# Side-chain changes in a nanobody against a DUF86 protein

The target, a DUF86 domain-containing protein from Bacteroidales: MREEIRNVGRLEHMLQAINVLLEYRDKYSETDIKNDPILFFGFAKHIEIIGEAAYKLTLEYKAQHKEAPWAPIEKMRHILVHGYYKIDKDSVMQVLKEDIEPLKPIIQKLFDEELEKHKDEI

The starting nanobody: QVQLQESGGGLVAAGGSLRLSCAASGNISDFKAVGWYRQAPGKERELVASISSSGRTNYADSVKGRFTISRDNAKNTVYLAMASLKPEDTAVYYCAAWSKFSFALLLSDAEYPSYWGQGTQVTVSS

Folding the sequences together gives this model.
């Protein structure tokens, strides 16, 4: 499978994780998320999935699509992989409140475009 | 990825002027703010000036009245006009940008710029 076609799946994985985060964010209070270590880990893991999928997108693809905040997302991914114990829970809640929902339409548009571009090869 | 590229540094006599430029590969109107940091030898990097998407400017006390930050959205460029330069202004000057998206998982990163240039040397001779 060519590397460009793999970007479609990576964008899809980002959207799937975004949708899980938004659904479950609305089911629980901030106190519940911060104080339940299993629940908090579940949210942190889905944030990590977004970062890992973005990290795996080709460099050429990311250079062509500067409308997405790739650098902040990749820094986020780095901290989750190498510094999880340093994570500030209030900062995670701020990401859930402020960054995830505005990211969705950006990634949705990119996914739809890449899927259409490569539909005959998939 | 957004890239920031500085230009306009160099050697200048005390009392002289320089204008630094920072060209962005992304749209600068999509950032929360763009600004300039500097780092002198043996010192920590310090914020010099910033300009928000709404045009609000901030300056370090040490440069107020001498430096002016501005932006040109059509050219995707931010400028630092430096006048009345002093030997103490000698440093590497870095362009920096704050994303509207934080994605900050560490408290120390919440107020820190998301993007950095490579830096340009400014040397002010006495």
């Amino acid at each position: 499978m060519r590397e460009e076609i793999r970007n479609v799946g990576r964008l899809e994985h980002m959207l799937q994780a975004i949708n899980v985060l938004l659904e479950y964010r609305d089911k629980y209070s901030e106190t519940d998320i911060k104080n339940d270590p299993i629940l908090f880990f579940g949210f942190a893991k889905h944030i990590e999935i977004i970062g890992e999928a973005a990290y795996k997108l080709t460099l050429e693809y990311k250079a062509q699509h500067k409308e997405a905040p790739w650098a902040p997302i990749e820094k986020m991914r780095h901290i989750l992989v190498h510094g999880y114990y340093k994570i500030d829970k209030d900062s995670v809640m701020q990401v859930l409140k402020e960054d995830i929902e505005p990211l969705k339409p950006i990634i949705q548009k990119l996914f739809d475009e890449e899927l259409e571009k490569h539909k005959d090869e998939i | 990825q957004v890239q920031l590229q500085e230009s306009g540094g160099g050697l200048v006599a005390a009392g002289g002027s320089l204008r630094l430029s920072c060209a962005a590969s992304g749209n600068i109107s999509d950032f929360k703010a763009v600004g300039w940091y500097r780092q002198a030898p043996g010192k920590e990097r310090e914020l010099v000036a910033s300009i928000s998407s709404s045009g609000r400017t901030n300056y370090a006390d040490s440069v107020k009245g001498r430096f002016t930050i501005s932006r040109d959205n059509a050219k995707n460029t931010v400028y630092l006009a430096m006048a009345s330069l002093k030997p103490e202004d000698t440093a590497v000057y870095y362009c920096a940008a704050w994303s509207k998206f934080s994605f900050a998982l560490l408290l120390s990163d919440a107020e820190y710029p998301s993007y950095w240039g490579q830096g340009t040397q400014v040397t002010v001779s006495s």

The site is a mostly helical surface, engaged chiefly by the binder's CDR3. Binder F101, F103 and L105 cover a hydrophobic stretch that includes target P69, P72, I73, M76, L80 and V95. Charged target residues border it, among them K75, D88 and D99.

All structures and outcomes here are computed predictions, and none comes from an assay. Each trial changes the parent, meaning the best design so far. Numbering is sequential along each chain and follows no antibody scheme.

## Trial 1: S102G

Versus the parent, the S102G variant is predicted to be the weaker binder. In CDR3, S102 hydrogen-bonds to target D99 through both side chain and backbone. Glycine lacks the hydroxyl and loosens the loop, which may be why the variant has no reliable pose. The parent stays.

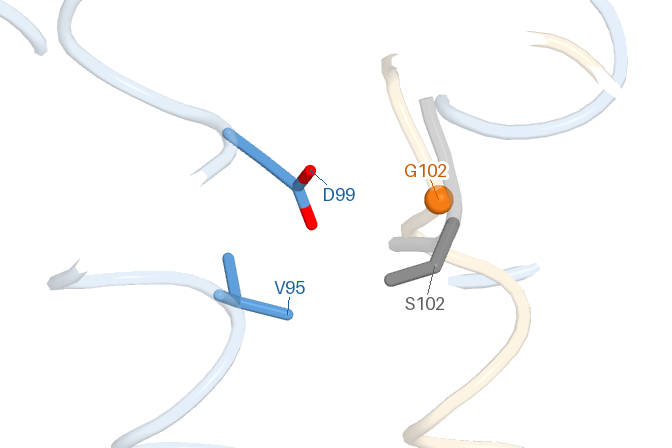
S102G near target V95 and D99, with the old side chain gray, the new one orange and target residues blue. Dashes in these pictures mark polar contacts in a single prediction; the text counts only contacts that most of the models share.

## Trial 2: L106V and L107R

L106V with L107R on the target: a large predicted improvement. In CDR3, L106 touches target I79 and K86, and the smaller valine keeps only K86. L107 lies against target D88, a poor partner for a hydrocarbon, whereas arginine forms salt bridges with D88 and D90. Charge pairing is the likely gain, though neither change is tested alone. Both are carried forward.

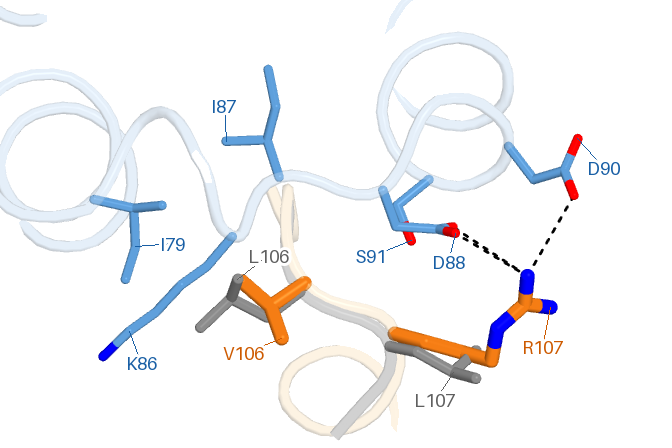
L106V and L107R with target I79, K86, D88 and D90.

## Trial 3: F103H and L105A

Introducing F103H and L105A is expected to lower binding sharply. These CDR3 residues fill the hydrophobic stretch, F103 against target P72, I73, M76, V95 and L103, and L105 against M76, L80, I87 and V92. Histidine is more polar and alanine much shorter, so either could explain why no dependable pose emerges. Neither is kept.

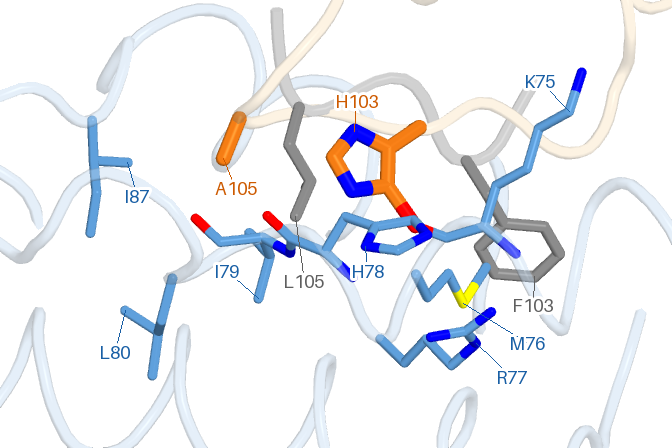
F103H and L105A near target M76, I79, L80 and I87.

## Trial 4: S99N

Owing to S99N, the modelled complex weakens greatly. In CDR3, S99 only grazes target P69 and P72, and asparagine makes no lasting contact. The binder shifts, and although its K32 gains a salt bridge with target E98, F103 loses target V95 and L103, and L105 loses I87. The small serine may help shape the loop. The change is dropped.

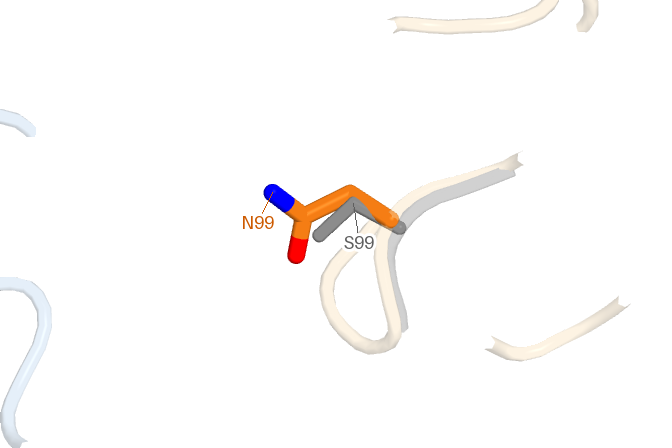
S99N, with the old binder laid onto the new pose and no target residue close enough to draw.

## Trial 5: K100N and F103Y

When you put K100N and F103Y into CDR3, predicted affinity falls steeply. K100 has only a glancing contact with target D99, while F103 sits among hydrophobic side chains. The variant cannot be placed with confidence. Burying tyrosine's hydroxyl may be costly, but losing a positive charge near D99 could also matter. The parent stays.

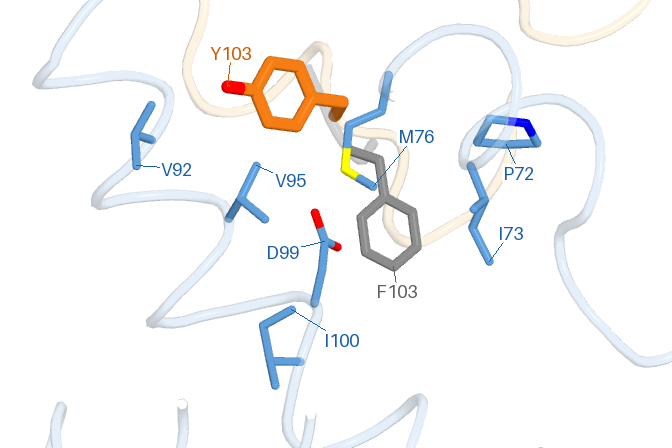
F103Y, laid onto the earlier design's pose, near target P72, I73, M76, V95 and D99.

## Trial 6: S108R and P113V

Predicted binding improves after S108R and P113V. Neither CDR3 position holds a steady target contact before or after, so local contacts do not explain the gain. The pose moves: R56 in CDR2 forms a salt bridge with target E30 while nearing the like-charged K97, and S102 meets target Q94. F103 gives up target I73, M76 and V95. Replacing proline might let the loop settle differently, but the changes cannot be separated. Both enter the parent.

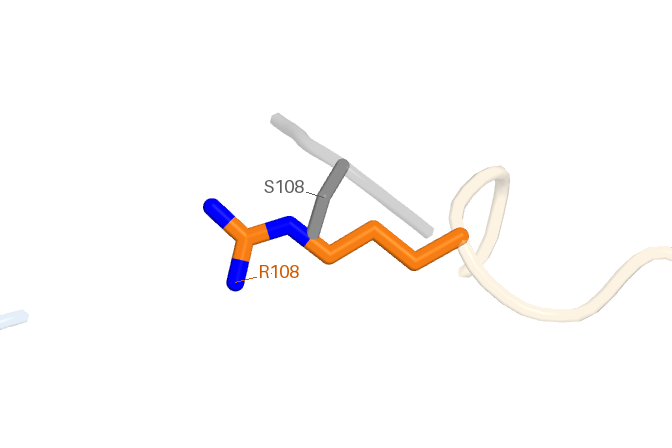
S108R, with no target residue close enough to draw.

## Trial 7: S54G and Y112F

Versus the parent, the variant with S54G and Y112F is predicted to bind about equally well. Position 54 in CDR2 brushes target E98 as either serine or glycine. Position 112 in CDR3 rests against target A71, P72 and K75 with or without its hydroxyl. Unchanged contacts fit the result, although opposing effects could also cancel. Neither change is adopted.

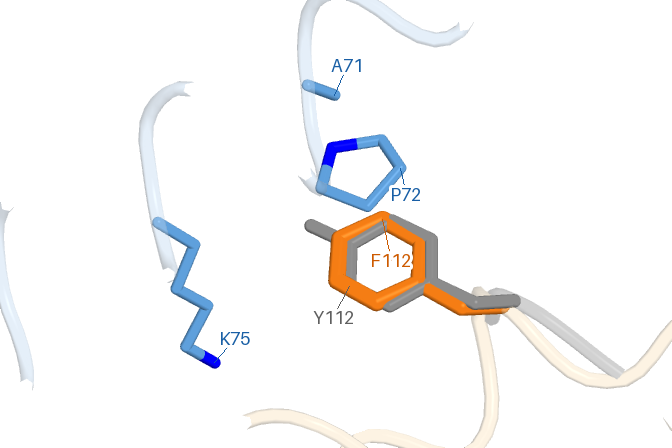
Y112F with target A71, P72 and K75.

## Trial 8: R56T and Y112K

R56T with Y112K on the target: a large predicted impairment. Threonine loses the arginine's salt bridge with target E30 and its contact with Q94. Lysine loses the ring's contacts with target A71, P72 and K75, perhaps partly through repulsion from K75. The pose shifts, returning F103 to target I73, M76 and V95 but pulling binder A104 off S91 and Q94. Both changes are discarded.

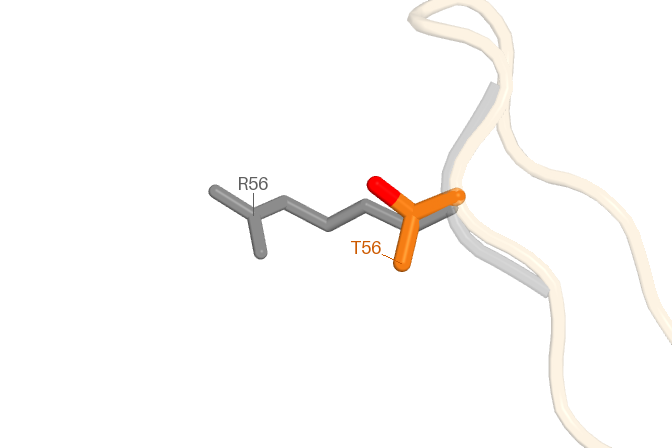
R56T, with the old binder laid onto the new pose and no target residue close enough to draw.

## Trial 9: S53L and R56T

Introducing S53L and R56T into CDR2 is expected to leave binding about intact. Leucine gives up the serine's hydrogen bond to target E98. Threonine again loses the E30 salt bridge, but it also removes a positive charge beside target K97, and binder S102 gains contact with E98. Since R56T is tolerated here, Y112K becomes the likelier cause of the loss in trial 8. The parent stays.

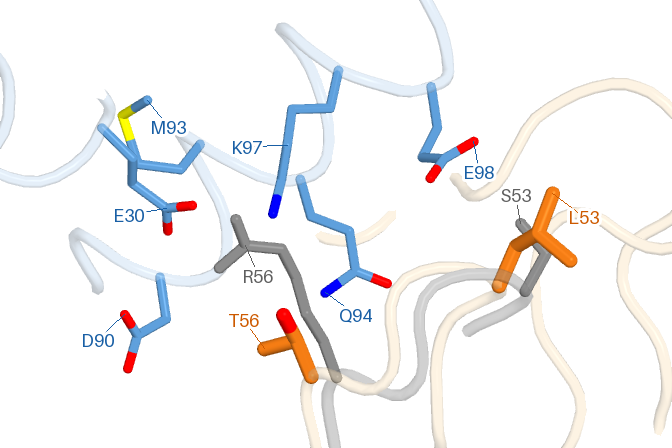
R56T and S53L near target E30, Q94, K97 and E98.

## Trial 10: Y112F

Owing to Y112F, this time alone, the modelled complex strengthens. The ring still lies against target A71, P72 and K75, a largely nonpolar contact that appears not to need a hydroxyl. Elsewhere, binder S52 and N58 gain hydrogen bonds to target E98 and Q94 respectively, F103 regains I73, and R56 no longer crowds the charge of K97. Trial 7 used the same parent, so S54G seems to have masked this benefit. Y112F is carried forward.

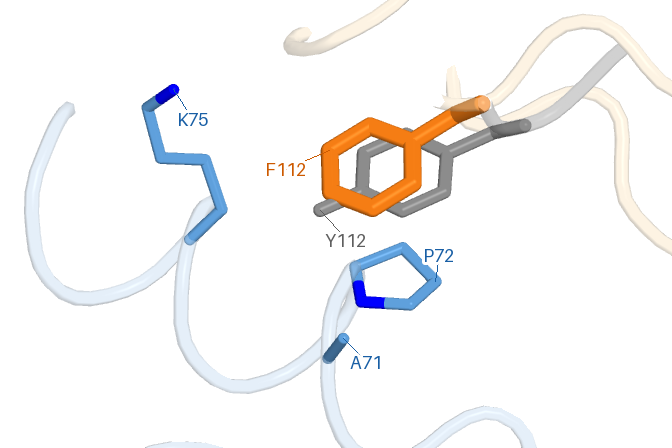
Y112F beside target A71, P72 and K75.

## Trial 11: A104M

When you put A104M into the binder, predicted affinity drops sharply. This CDR3 alanine fits against target S91 and Q94, and with methionine no convincing pose is found. There is probably too little room against the helix for a long side chain. Alanine stays.

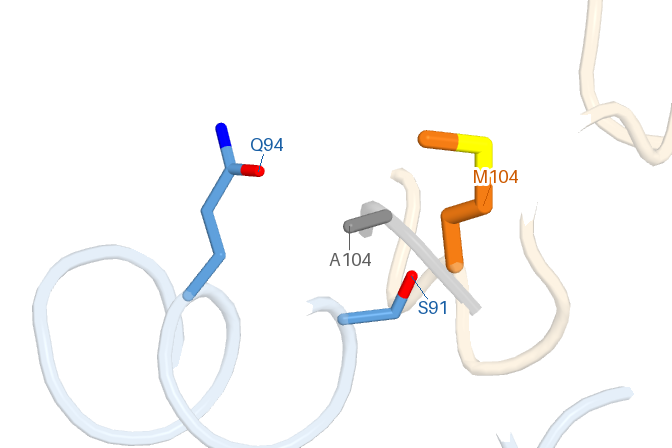
A104M with target S91 and Q94.

## Trial 12: S52H and R107H

Predicted binding deteriorates after S52H and R107H. In CDR2, H52 trades the serine's hydrogen bond to target E98 for one to D99, and touches Q94. R107, which in this parent hydrogen-bonds to target Q94, becomes a shorter histidine that hardly reaches it. Binder K64 gains a salt bridge with target D90, but this seems not to offset the original bonds. Neither change is kept.

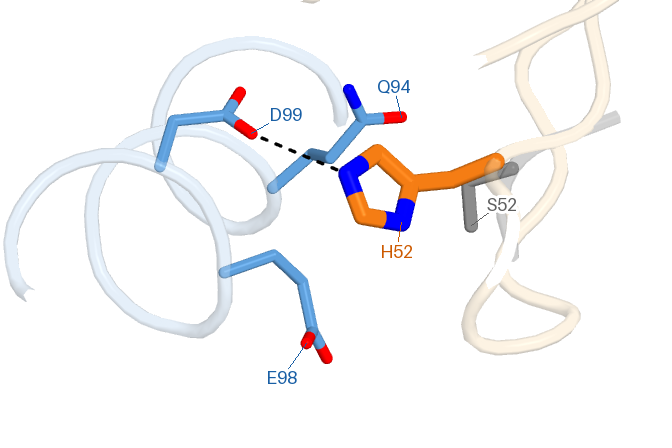
S52H with target Q94, E98 and D99.

## Trial 13: S102G

Versus the parent, the S102G variant is predicted to be the stronger binder. The serine that bonded to target D99 in trial 1 now only skims E98 and D99, so removing it probably costs little. Glycine makes no steady contact but may let the loop settle. R56 gains contact with target K97 and E98, while F101 loses target P102 and V106 loses M76. A change can thus reverse its effect once the pose has moved. S102G joins the parent.

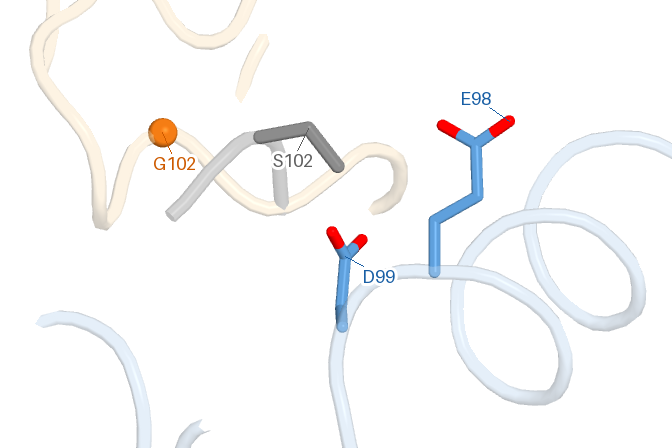
S102G near target E98 and D99.

## Trial 14: L105Q

L105Q on the target: a large predicted impairment. This CDR3 leucine nestles among target M76, L80, S91, V92 and V95. Glutamine is similar in size but brings a polar amide into mostly nonpolar surroundings, and the variant has no trustworthy pose. This single change suggests that the position needs a hydrophobic side chain. Leucine stays.

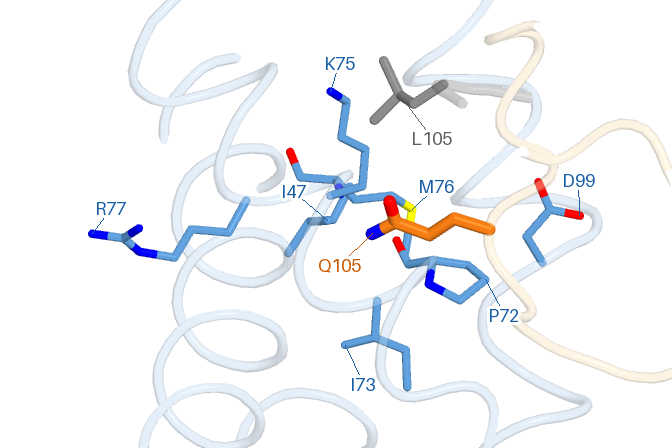
L105Q, laid onto the earlier design's pose, near target P72, I73, K75 and M76.

## Trial 15: S54L

Introducing S54L is expected to leave binding much as it is. In this parent, the CDR2 serine hydrogen-bonds to target E98, and leucine simply leans against that residue. The new contact may make up for the lost bond. The parent is retained.

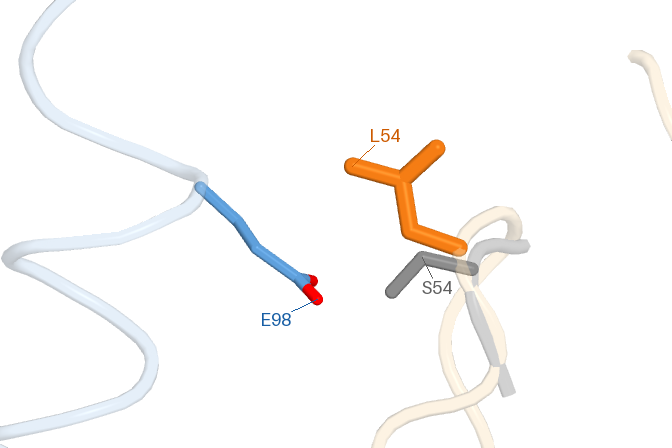
S54L with target E98.

## Trial 16: F101E

With F101E, the modelled complex stays about as strong as before. In CDR3, F101 touches target P69 and I106, whereas glutamate touches P72. Binder V106 also gains P72, and K32 in CDR1 loses its hydrogen bond to the backbone of target E98. Tolerance of a charge suggests that position 101 is fairly exposed. The change is not adopted.

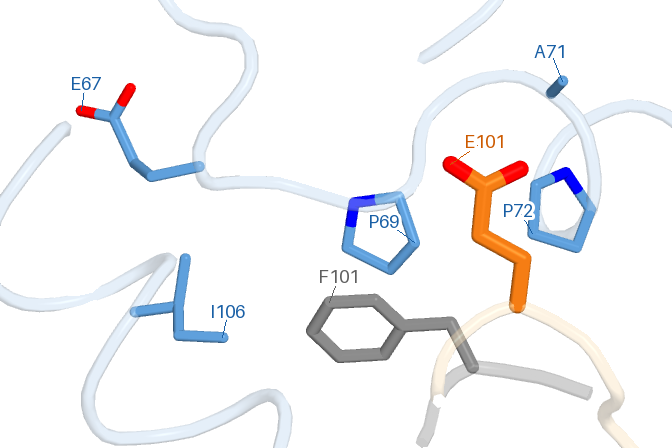
F101E near target P69, P72 and I106.

## Trial 17: V106I

When you put V106I into the binder, predicted affinity holds. The CDR3 valine touches target K75, and the larger isoleucine also reaches P72 and M76. The added contact brings no clear benefit, for reasons the contacts do not show. Valine stays.

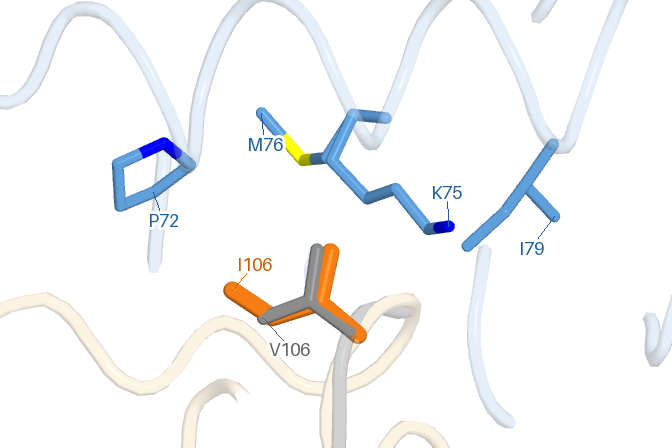
V106I with target P72, K75, M76 and I79.

## The best design

The best design comes from trial 13 and carries S102G, L106V, L107R, S108R, Y112F and P113V. It is predicted to bind far better than the starting nanobody, with a confidently modelled interface.

Its sequence: QVQLQESGGGLVAAGGSLRLSCAASGNISDFKAVGWYRQAPGKERELVASISSSGRTNYADSVKGRFTISRDNAKNTVYLAMASLKPEDTAVYYCAAWSKFGFALVRRDAEFVSYWGQGTQVTVSS

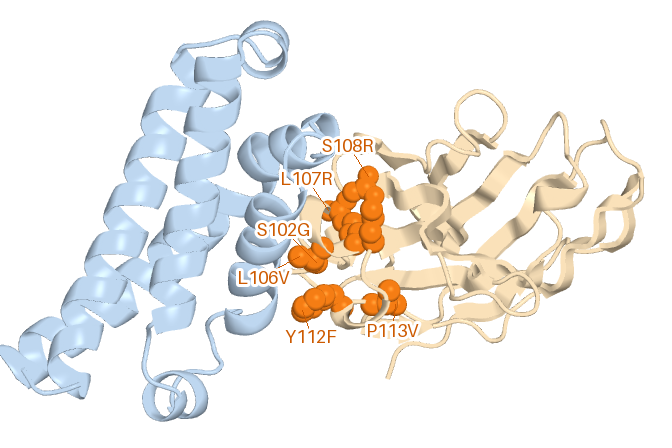
The whole final complex, with the target pale blue, the binder pale orange and side chains that differ from the start as orange spheres.

## What this target wants from a binder

The predictions favor a hydrophobic CDR3 core, with F103 against target P69, P72, I73, M76 and L103, and L105 against M76, L80, V92 and V95. They favor a small residue at 104, facing target S91 and Q94, and phenylalanine at 112, against A71, P72 and K75. Glycine suits 102 in the later pose, where serine no longer bonds to target D99.

Around this core, they favor polar and charged partners. In the best design, binder K32 pairs with target D99, R56 with E30 and E98, R108 with D88, and D109 with K75. Binder S52 and S54 hydrogen-bond to target E98, and N58 and R107 to Q94. Not all of these contacts look essential, since positions 54, 56, 101 and 106 each accept a substitution with little predicted effect in at least one parent.

The predictions argue against glutamine at 105, methionine at 104 and asparagine at 99. On weaker evidence from paired changes, they also disfavor a more polar ring at 103, alanine at 105, lysine at 112 and histidines at 52 and 107.